# Mutating a minibinder against a VapC toxin

The target is a type II toxin-antitoxin system VapC family toxin from Thermoproteota, possibly just one domain of it.

Target sequence: MFTVVEYPPSLKYVPEVIYPTKRDYALAIKWQVMLRKRGSPLPAVDLLIAAIAFNRGMELVTLDKHFEAVKQVEPQLRIVNRV

Starting design: GEEEEEEEEAEEAAAELAEILAEVAEELAEVAERKGKSVSNIKLAVIPTPESNTAAFVVIMDEEKGKLYVVTAPRGEKEEFIKAVIKLFEEIIS

In silico complex, binder last:
Amino acid sequence: MFTVVEYPPSLKYVPEVIYPTKRDYALAIKWQVMLRKRGSPLPAVDLLIAAIAFNRGMELVTLDKHFEAVKQVEPQLRIVNRV
Amino acid sequence: GEEEEEEEEAEEAAAELAEILAEVAEELAEVAERKGKSVSNIKLAVIPTPESNTAAFVVIMDEEKGKLYVVTAPRGEKEEFIKAVIKLFEEIIS
Repeated sequence: MFTVVEYPPSLKYVPEVIYPTKRDYALAIKWQVMLRKRGSPLPAVDLLIAAIAFNRGMELVTLDKHFEAVKQVEPQLRIVNRV
Repeated sequence: GEEEEEEEEAEEAAAELAEILAEVAEELAEVAERKGKSVSNIKLAVIPTPESNTAAFVVIMDEEKGKLYVVTAPRGEKEEFIKAVIKLFEEIIS
């Protein structure tokens, strides 16, 4: 063996990496349209993060209070403002 | 032309993001192995931000607890970002 490829630790310790889905992007776009009509648009990345949490039924844990603005158009989004 | 330059820039940004992601995943795997904790319920969601001064956001998803944690990187501070992700992960699996 002249070249050894070093692999990370076993797969049970390696976190899976995922990307936003088409549904996540679509929801983020929908929310931005609604927020723009209310005069309070948010950065696209923030909406995508919130959409990821919402589409998976997850509680969004963040110290950034600007995510609360998404509740103007999605009151069912759960946000916790602490670690 | 312009098309070729745009494609080149996108490929470079994707490669840079992939490098950061690989480093984060490796570090988290080492932490998890050291603590003897399975990460089968933990996922990393990477969000490209080509229009932002932030290279990417990494979110940690804990599917078992139903929680999604956001880590934002300081602008241009790859090492500081990686440290922040690791610190948060250690809290999650502790």

All structures and outcomes here are computed, with each design judged at its predicted interface, and none is measured.

The 94-residue binder meets the target with both edges of its sheet. Strand 1 makes backbone hydrogen bonds with the target's Glu16 and Ile18, and strand 3 does the same with the target's Glu59 and Val61. Between those edges, binder side chains cover the target helix bearing Val45, Ile49 and Ile52. The binder's first helix and the following loop lie against the target's Tyr13 to Val17.

Each mutant is compared with the baseline, the best design so far, and its mutations carry forward only if it ranks better.

## The sheet and its edges

The double mutant L44R/L68F ranks far worse than the starting design. In the baseline, the binder's Leu44, on strand 1, rests against the target's Pro15 and Val17, while Leu68, on strand 3, meets the target's Ile52, Ala53 and Met58. The mutant cannot be placed reliably. Either the new charge or the bulky ring could be responsible.

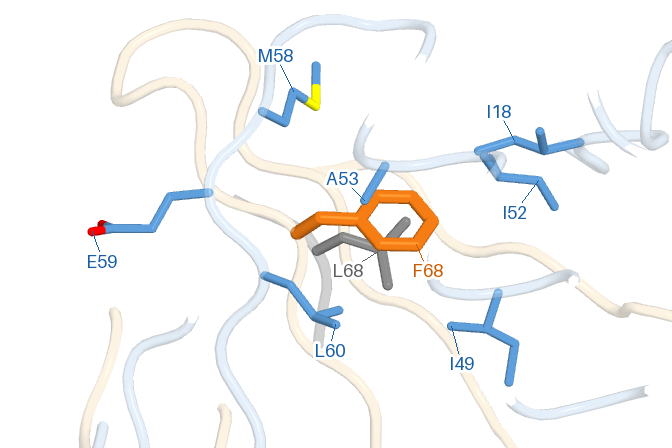
L68F beside the target's Ile52, Ala53 and Met58, with the old side chain in gray, the new one in orange and target residues in blue. Only one of the repeated predictions is pictured each time, with dashes for its possible hydrogen bonds; the discussion ignores those that don't recur across predictions.

With A45Y, on strand 1, predicted binding is essentially unchanged. The alanine touches only the target's Ile18, whereas the tyrosine also reaches Tyr19, Pro20 and Ile52 and hydrogen-bonds to Arg56. There seems to be room for a ring, but the added contacts bring no gain, so alanine stays.

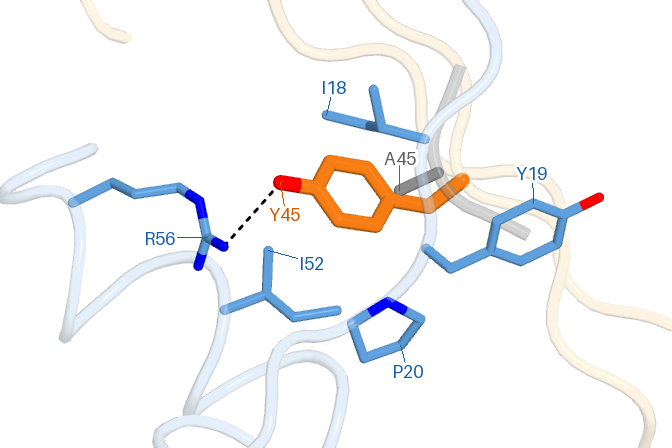
A45Y among the target's Ile18, Tyr19, Pro20, Ile52 and Arg56.

V46I, next along the strand, ranks about level with the baseline. The valine's backbone bonds to the target's Ile18, while the isoleucine keeps no consistent contact. The contacts do not explain why that loss costs so little.

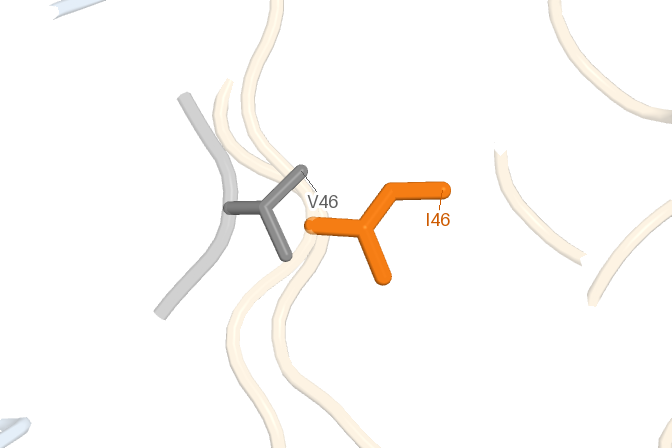
V46I, with the old binder overlaid on the new pose and no target residue near enough to draw.

On strand 2, F57Y leaves the modelled interaction much as it is. Both rings lie against the target's Val45 and Ile49. The ring presumably does the work, since the added hydroxyl finds no partner on the target.

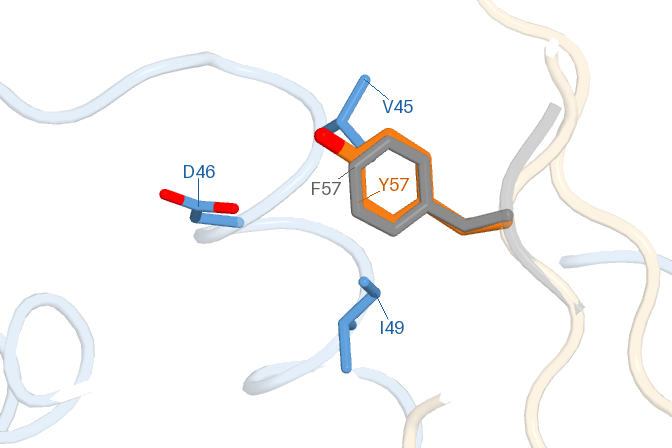
F57Y beside the target's Val45, Asp46 and Ile49.

L44K reduces predicted binding. The leucine covers the target's Pro15 and Val17 and bonds through its backbone to Glu16 and Ile18, but the lysine only grazes Tyr13 and Glu16. The binder moves, taking its Thr49 off the target's Val45 and its Leu68 off Met58. A charged side chain appears ill suited to this nonpolar spot, even with a glutamate nearby.

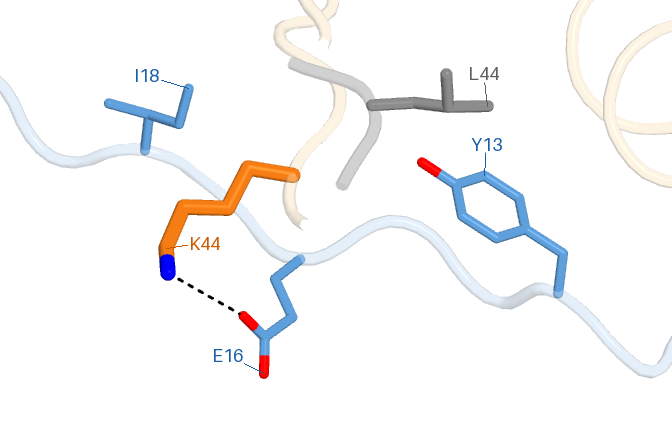
L44K near the target's Tyr13, Glu16 and Ile18, with the old binder overlaid on the new pose.

## The flanking loops and helices, and strand 3

V39F, in the loop before strand 1, makes no real difference to predicted binding. Phenylalanine covers the same target residues as valine: Tyr13, Val14 and Pro15. The binder resettles, with its first helix reaching the target's Val5 and Tyr7 while its Leu68 leaves Met58. This site apparently tolerates a larger hydrophobic group without rewarding it.

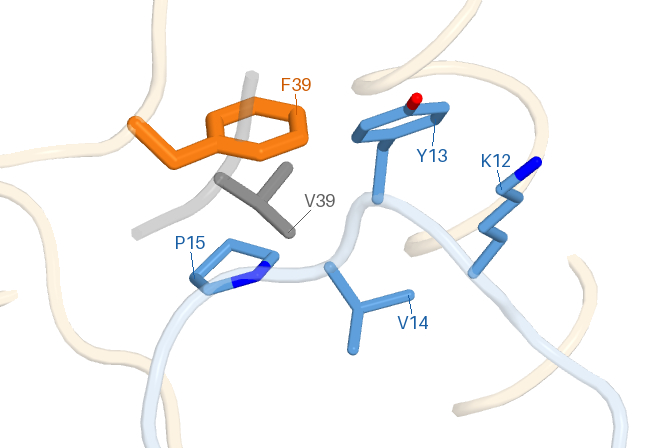
V39F against the target's Tyr13, Val14 and Pro15.

The L21I/L68H mutant ranks worse. In the baseline, Leu21 of the first helix contacts the target's Val17, and Leu68 sits against Ile52, Ala53 and Met58; the mutant has no dependable placement. Isoleucine's branching is less favorable in a helix, and histidine brings a polar ring to a greasy patch, but their effects cannot be separated here.

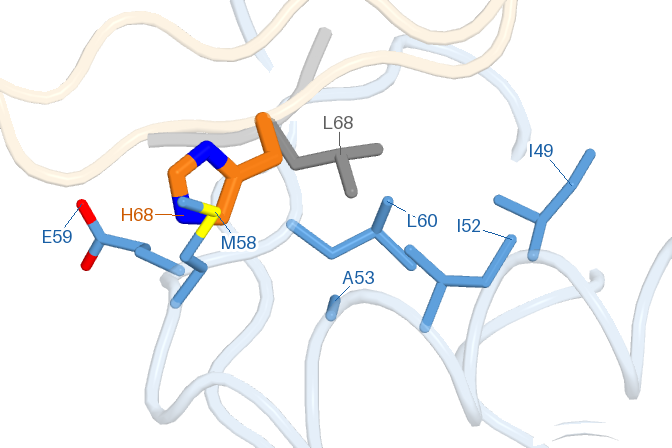
L68H near the target's Ile52, Ala53 and Met58, with the mutant overlaid on the earlier pose.

Predicted binding holds steady with L88F, in the second helix. The leucine touches the target's C-terminal Val83, and the phenylalanine makes no lasting contact, although the binder's Ala25 picks up the target's Tyr7. The contact with Val83 probably contributes little.

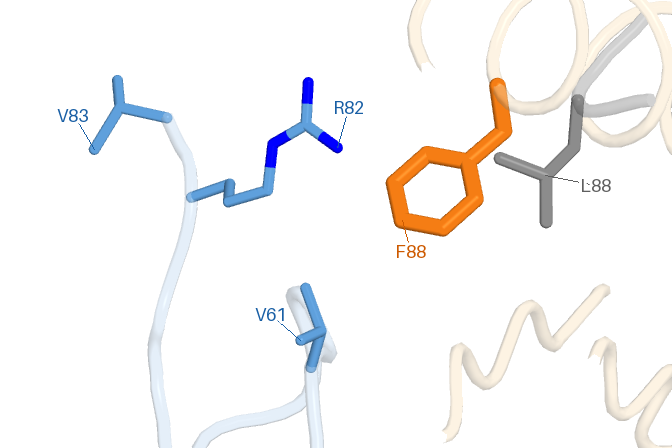
L88F near the target's Val61, Arg82 and Val83.

E63H, in the loop leading to strand 3, also ranks about the same. The glutamate leans on the target's Met58, which the histidine merely brushes. The acid has no salt bridge to the target to lose, which may explain the indifference.

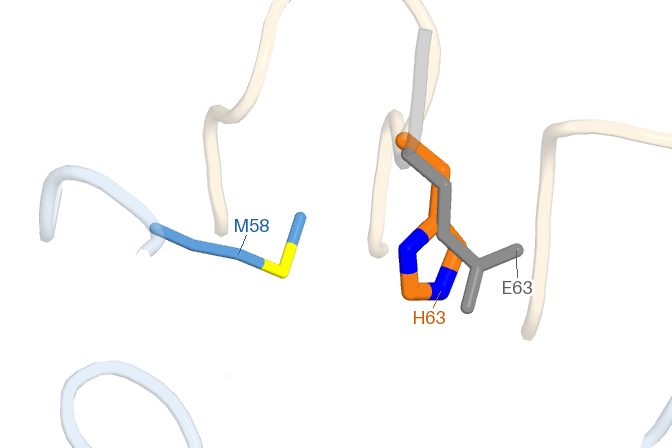
E63H beside the target's Met58.

K43R/K67R improves predicted binding and becomes the baseline. On strand 1, Arg43 keeps the lysine's salt bridge to the target's Glu16 and its contact with Ile18. On strand 3, Arg67 keeps the bridge to the target's Glu59 and the contact with Val61, though it comes close to the like charge of Arg82. Arginine's broad guanidinium group may engage a carboxylate better than lysine's amine does, but neither mutation can be credited alone.

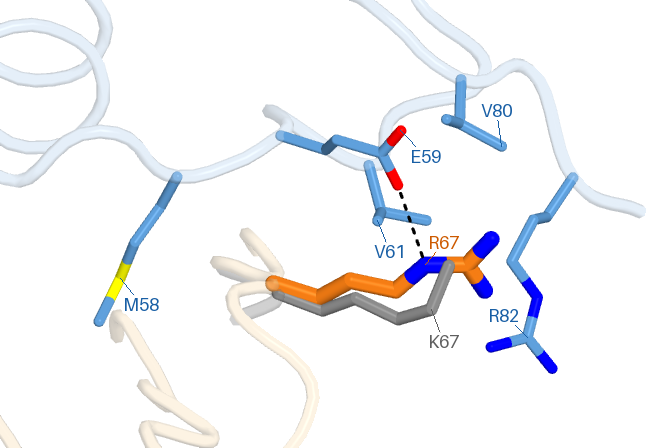
K67R with the target's Met58, Glu59, Val61, Val80 and Arg82.

## The paired strands and the adjoining loop

The modelled interaction gets weaker with L44P. Proline keeps the leucine's contact with the target's Pro15 and adds Tyr13, but of the backbone bonds to Glu16 and Ile18, the one to Ile18 goes. The binder slips, and its Ala29 and Glu33 leave the target's Tyr13. Proline lacks an amide hydrogen and fits poorly in a paired strand, so nonpolar character alone is probably not enough here.

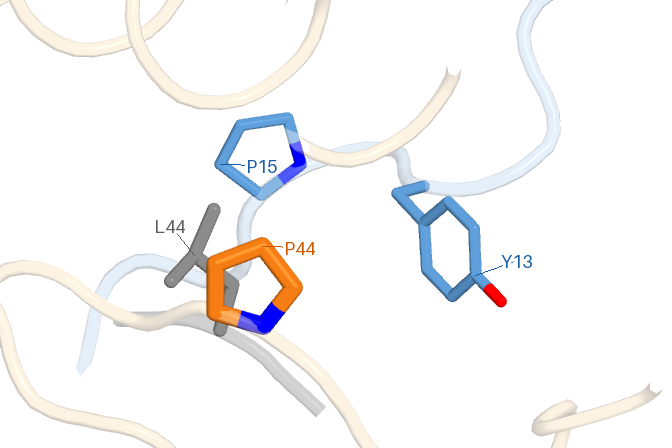
L44P beside the target's Tyr13 and Pro15, with the old binder overlaid on the new pose.

L68Y sharply reduces predicted binding. The tyrosine holds on to the target's Met58 and the backbone bond with Glu59, but loses the leucine's contacts with Ile52 and Ala53 and its bond with Val61. The whole binder shifts, and its first helix loses contacts with the target's Tyr13 and Val14. The site likely fits leucine too closely to accept a ring, which would also agree with the phenylalanine and histidine double mutants.

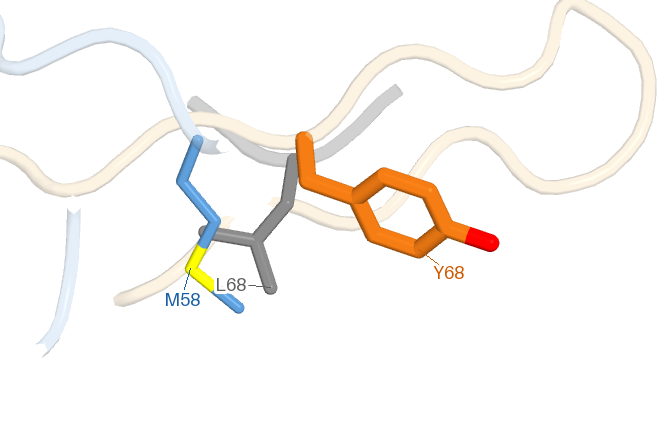
L68Y beside the target's Met58, with the old binder overlaid on the new pose.

V39K/R43K ranks below the baseline. Lys39 keeps the valine's contact with the target's Tyr13 but loses Pro15, and the restored Lys43 still bridges to Glu16 but no longer touches Ile18. A charge may suit position 39 less than valine or phenylalanine does, though giving up the arginine could equally account for the drop.

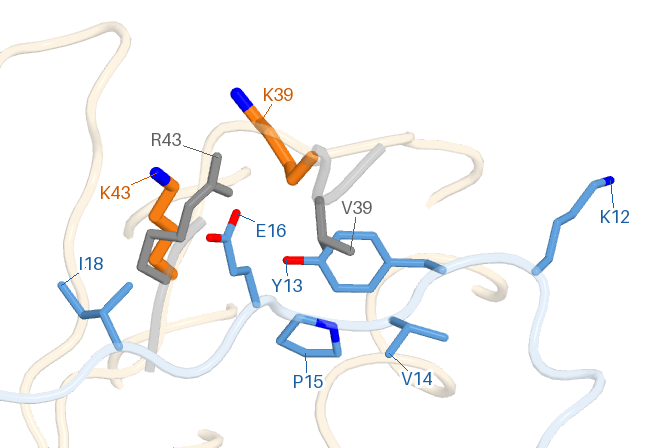
V39K/R43K along the target's Lys12 to Glu16 and Ile18.

With L44D, predicted binding falls steeply. The leucine's contact with the target's Pro15 and its backbone pairing give way to a complex that cannot be modelled with confidence. Aspartate is a poor strand former and would put a negative charge near the target's Glu16. Like lysine and proline, it plausibly unsettles the pairing at this edge.

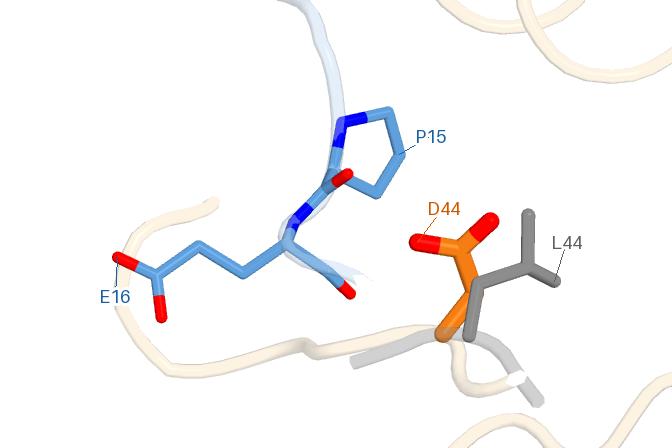
L44D near the target's Pro15 and Glu16, with the mutant overlaid on the earlier pose.

## The first helix and strand 1

A25L makes the modelled interaction stronger and is carried forward. The alanine, on the first helix, hardly reaches the target's Pro15, whereas the leucine settles against Val17, which the binder's Leu21 also contacts. The longer side chain probably fills a gap between the helix and the target's strand, burying more nonpolar surface.

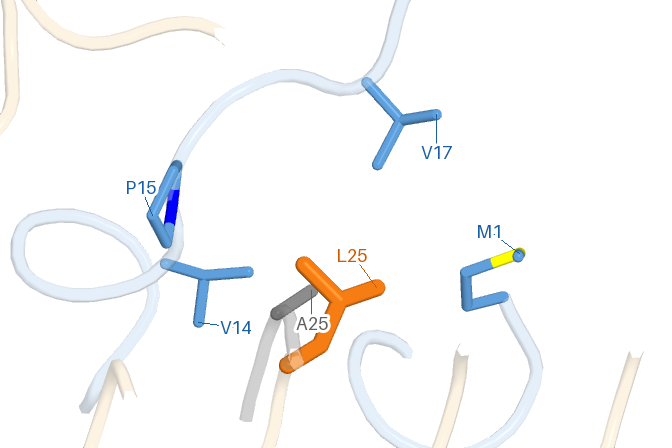
A25L among the target's Met1, Val14, Pro15 and Val17.

V46A ranks better and joins the baseline. Alanine makes the same backbone bond to the target's Ile18 and the same contact with Tyr19 as valine does. The change shows up on strand 3, where the binder's Val70 leaves the target's Ile49, meets Leu60 and Thr62, and gains a backbone bond to Val61. Enlarging position 46 to isoleucine gives no gain in the starting design; trimming it may let the sheet seat more fully at its other edge.

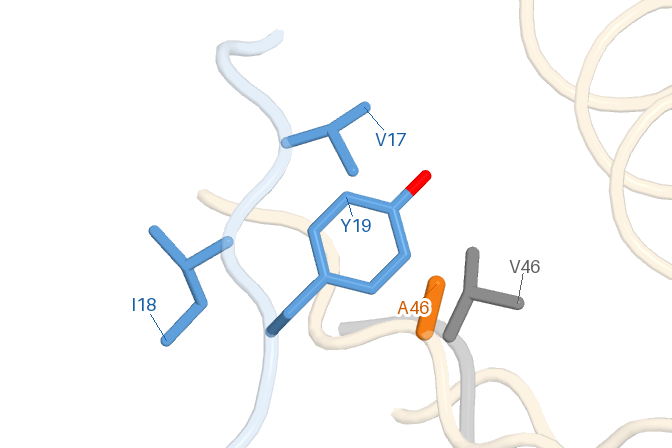
V46A beside the target's Val17, Ile18 and Tyr19.

For A29L, one helical turn from Leu25, the modelled interaction is much weaker, and alanine stays. The alanine sits against the target's Pro9 and Val14; the leucine meets Tyr13, Val14 and Pro15 instead. Meanwhile the binder's Ala32 and Glu33 lose Tyr13, and its Val39 loses Val14. The extra bulk seems to wedge the helix away from the target's loop.

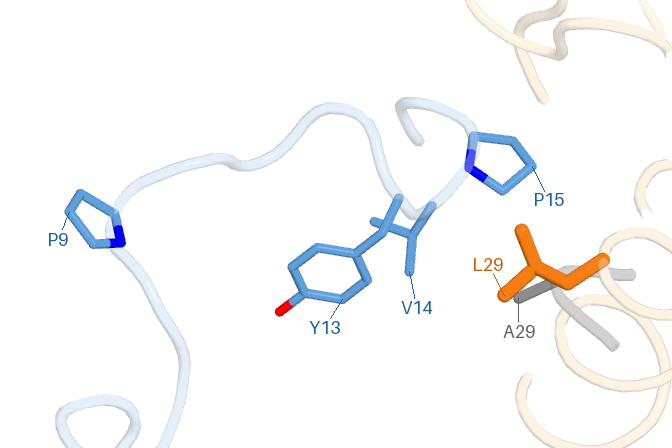
A29L among the target's Pro9, Tyr13, Val14 and Pro15.

## The resulting complex

The best design overall carries A25L/K43R/V46A/K67R. It ranks far better than the start, and its interface is predicted with confidence.

Final design: GEEEEEEEEAEEAAAELAEILAEVLEELAEVAERKGKSVSNIRLAAIPTPESNTAAFVVIMDEEKGRLYVVTAPRGEKEEFIKAVIKLFEEIIS

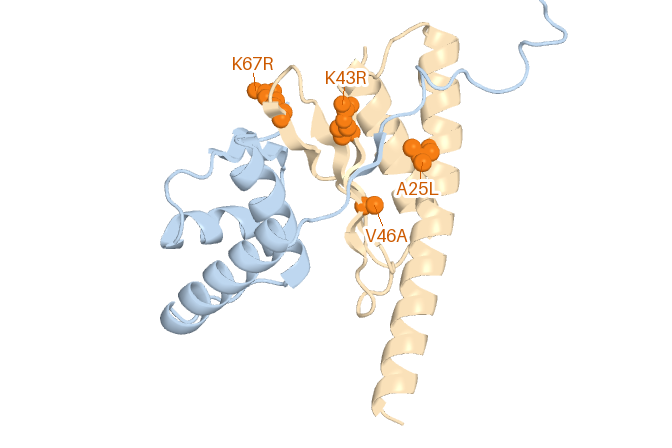
The whole final complex, with the target in pale blue, the binder in pale orange and the side chains that differ from the start as orange spheres.

## What this target wants

The predictions favor a binder that pairs with the target's backbone at both sheet edges: binder positions 44 and 46 with Glu16 and Ile18, and positions 66, 68 and 70 with Glu59 and Val61. Leucine is the best residue tried at both 44 and 68. Charges and proline are best avoided at 44, as are rings at 68, where the side chain meets the target's Ile52 and Ala53.

Arginines at binder positions 43 and 67, facing the target's Glu16 and Glu59, are favored as a pair. Nonpolar side chains at 47, 57 and 59 cover the target's helix, and 39 accepts valine or phenylalanine against its loop. Extra bulk at 45, 46 or 88 brings no predicted benefit.

Size needs judging site by site. The models prefer leucine at binder position 25, where it can reach the target's Val17, but alanine at 46, beside Tyr19, and at 29, where the helix lies close against Pro9 and Val14.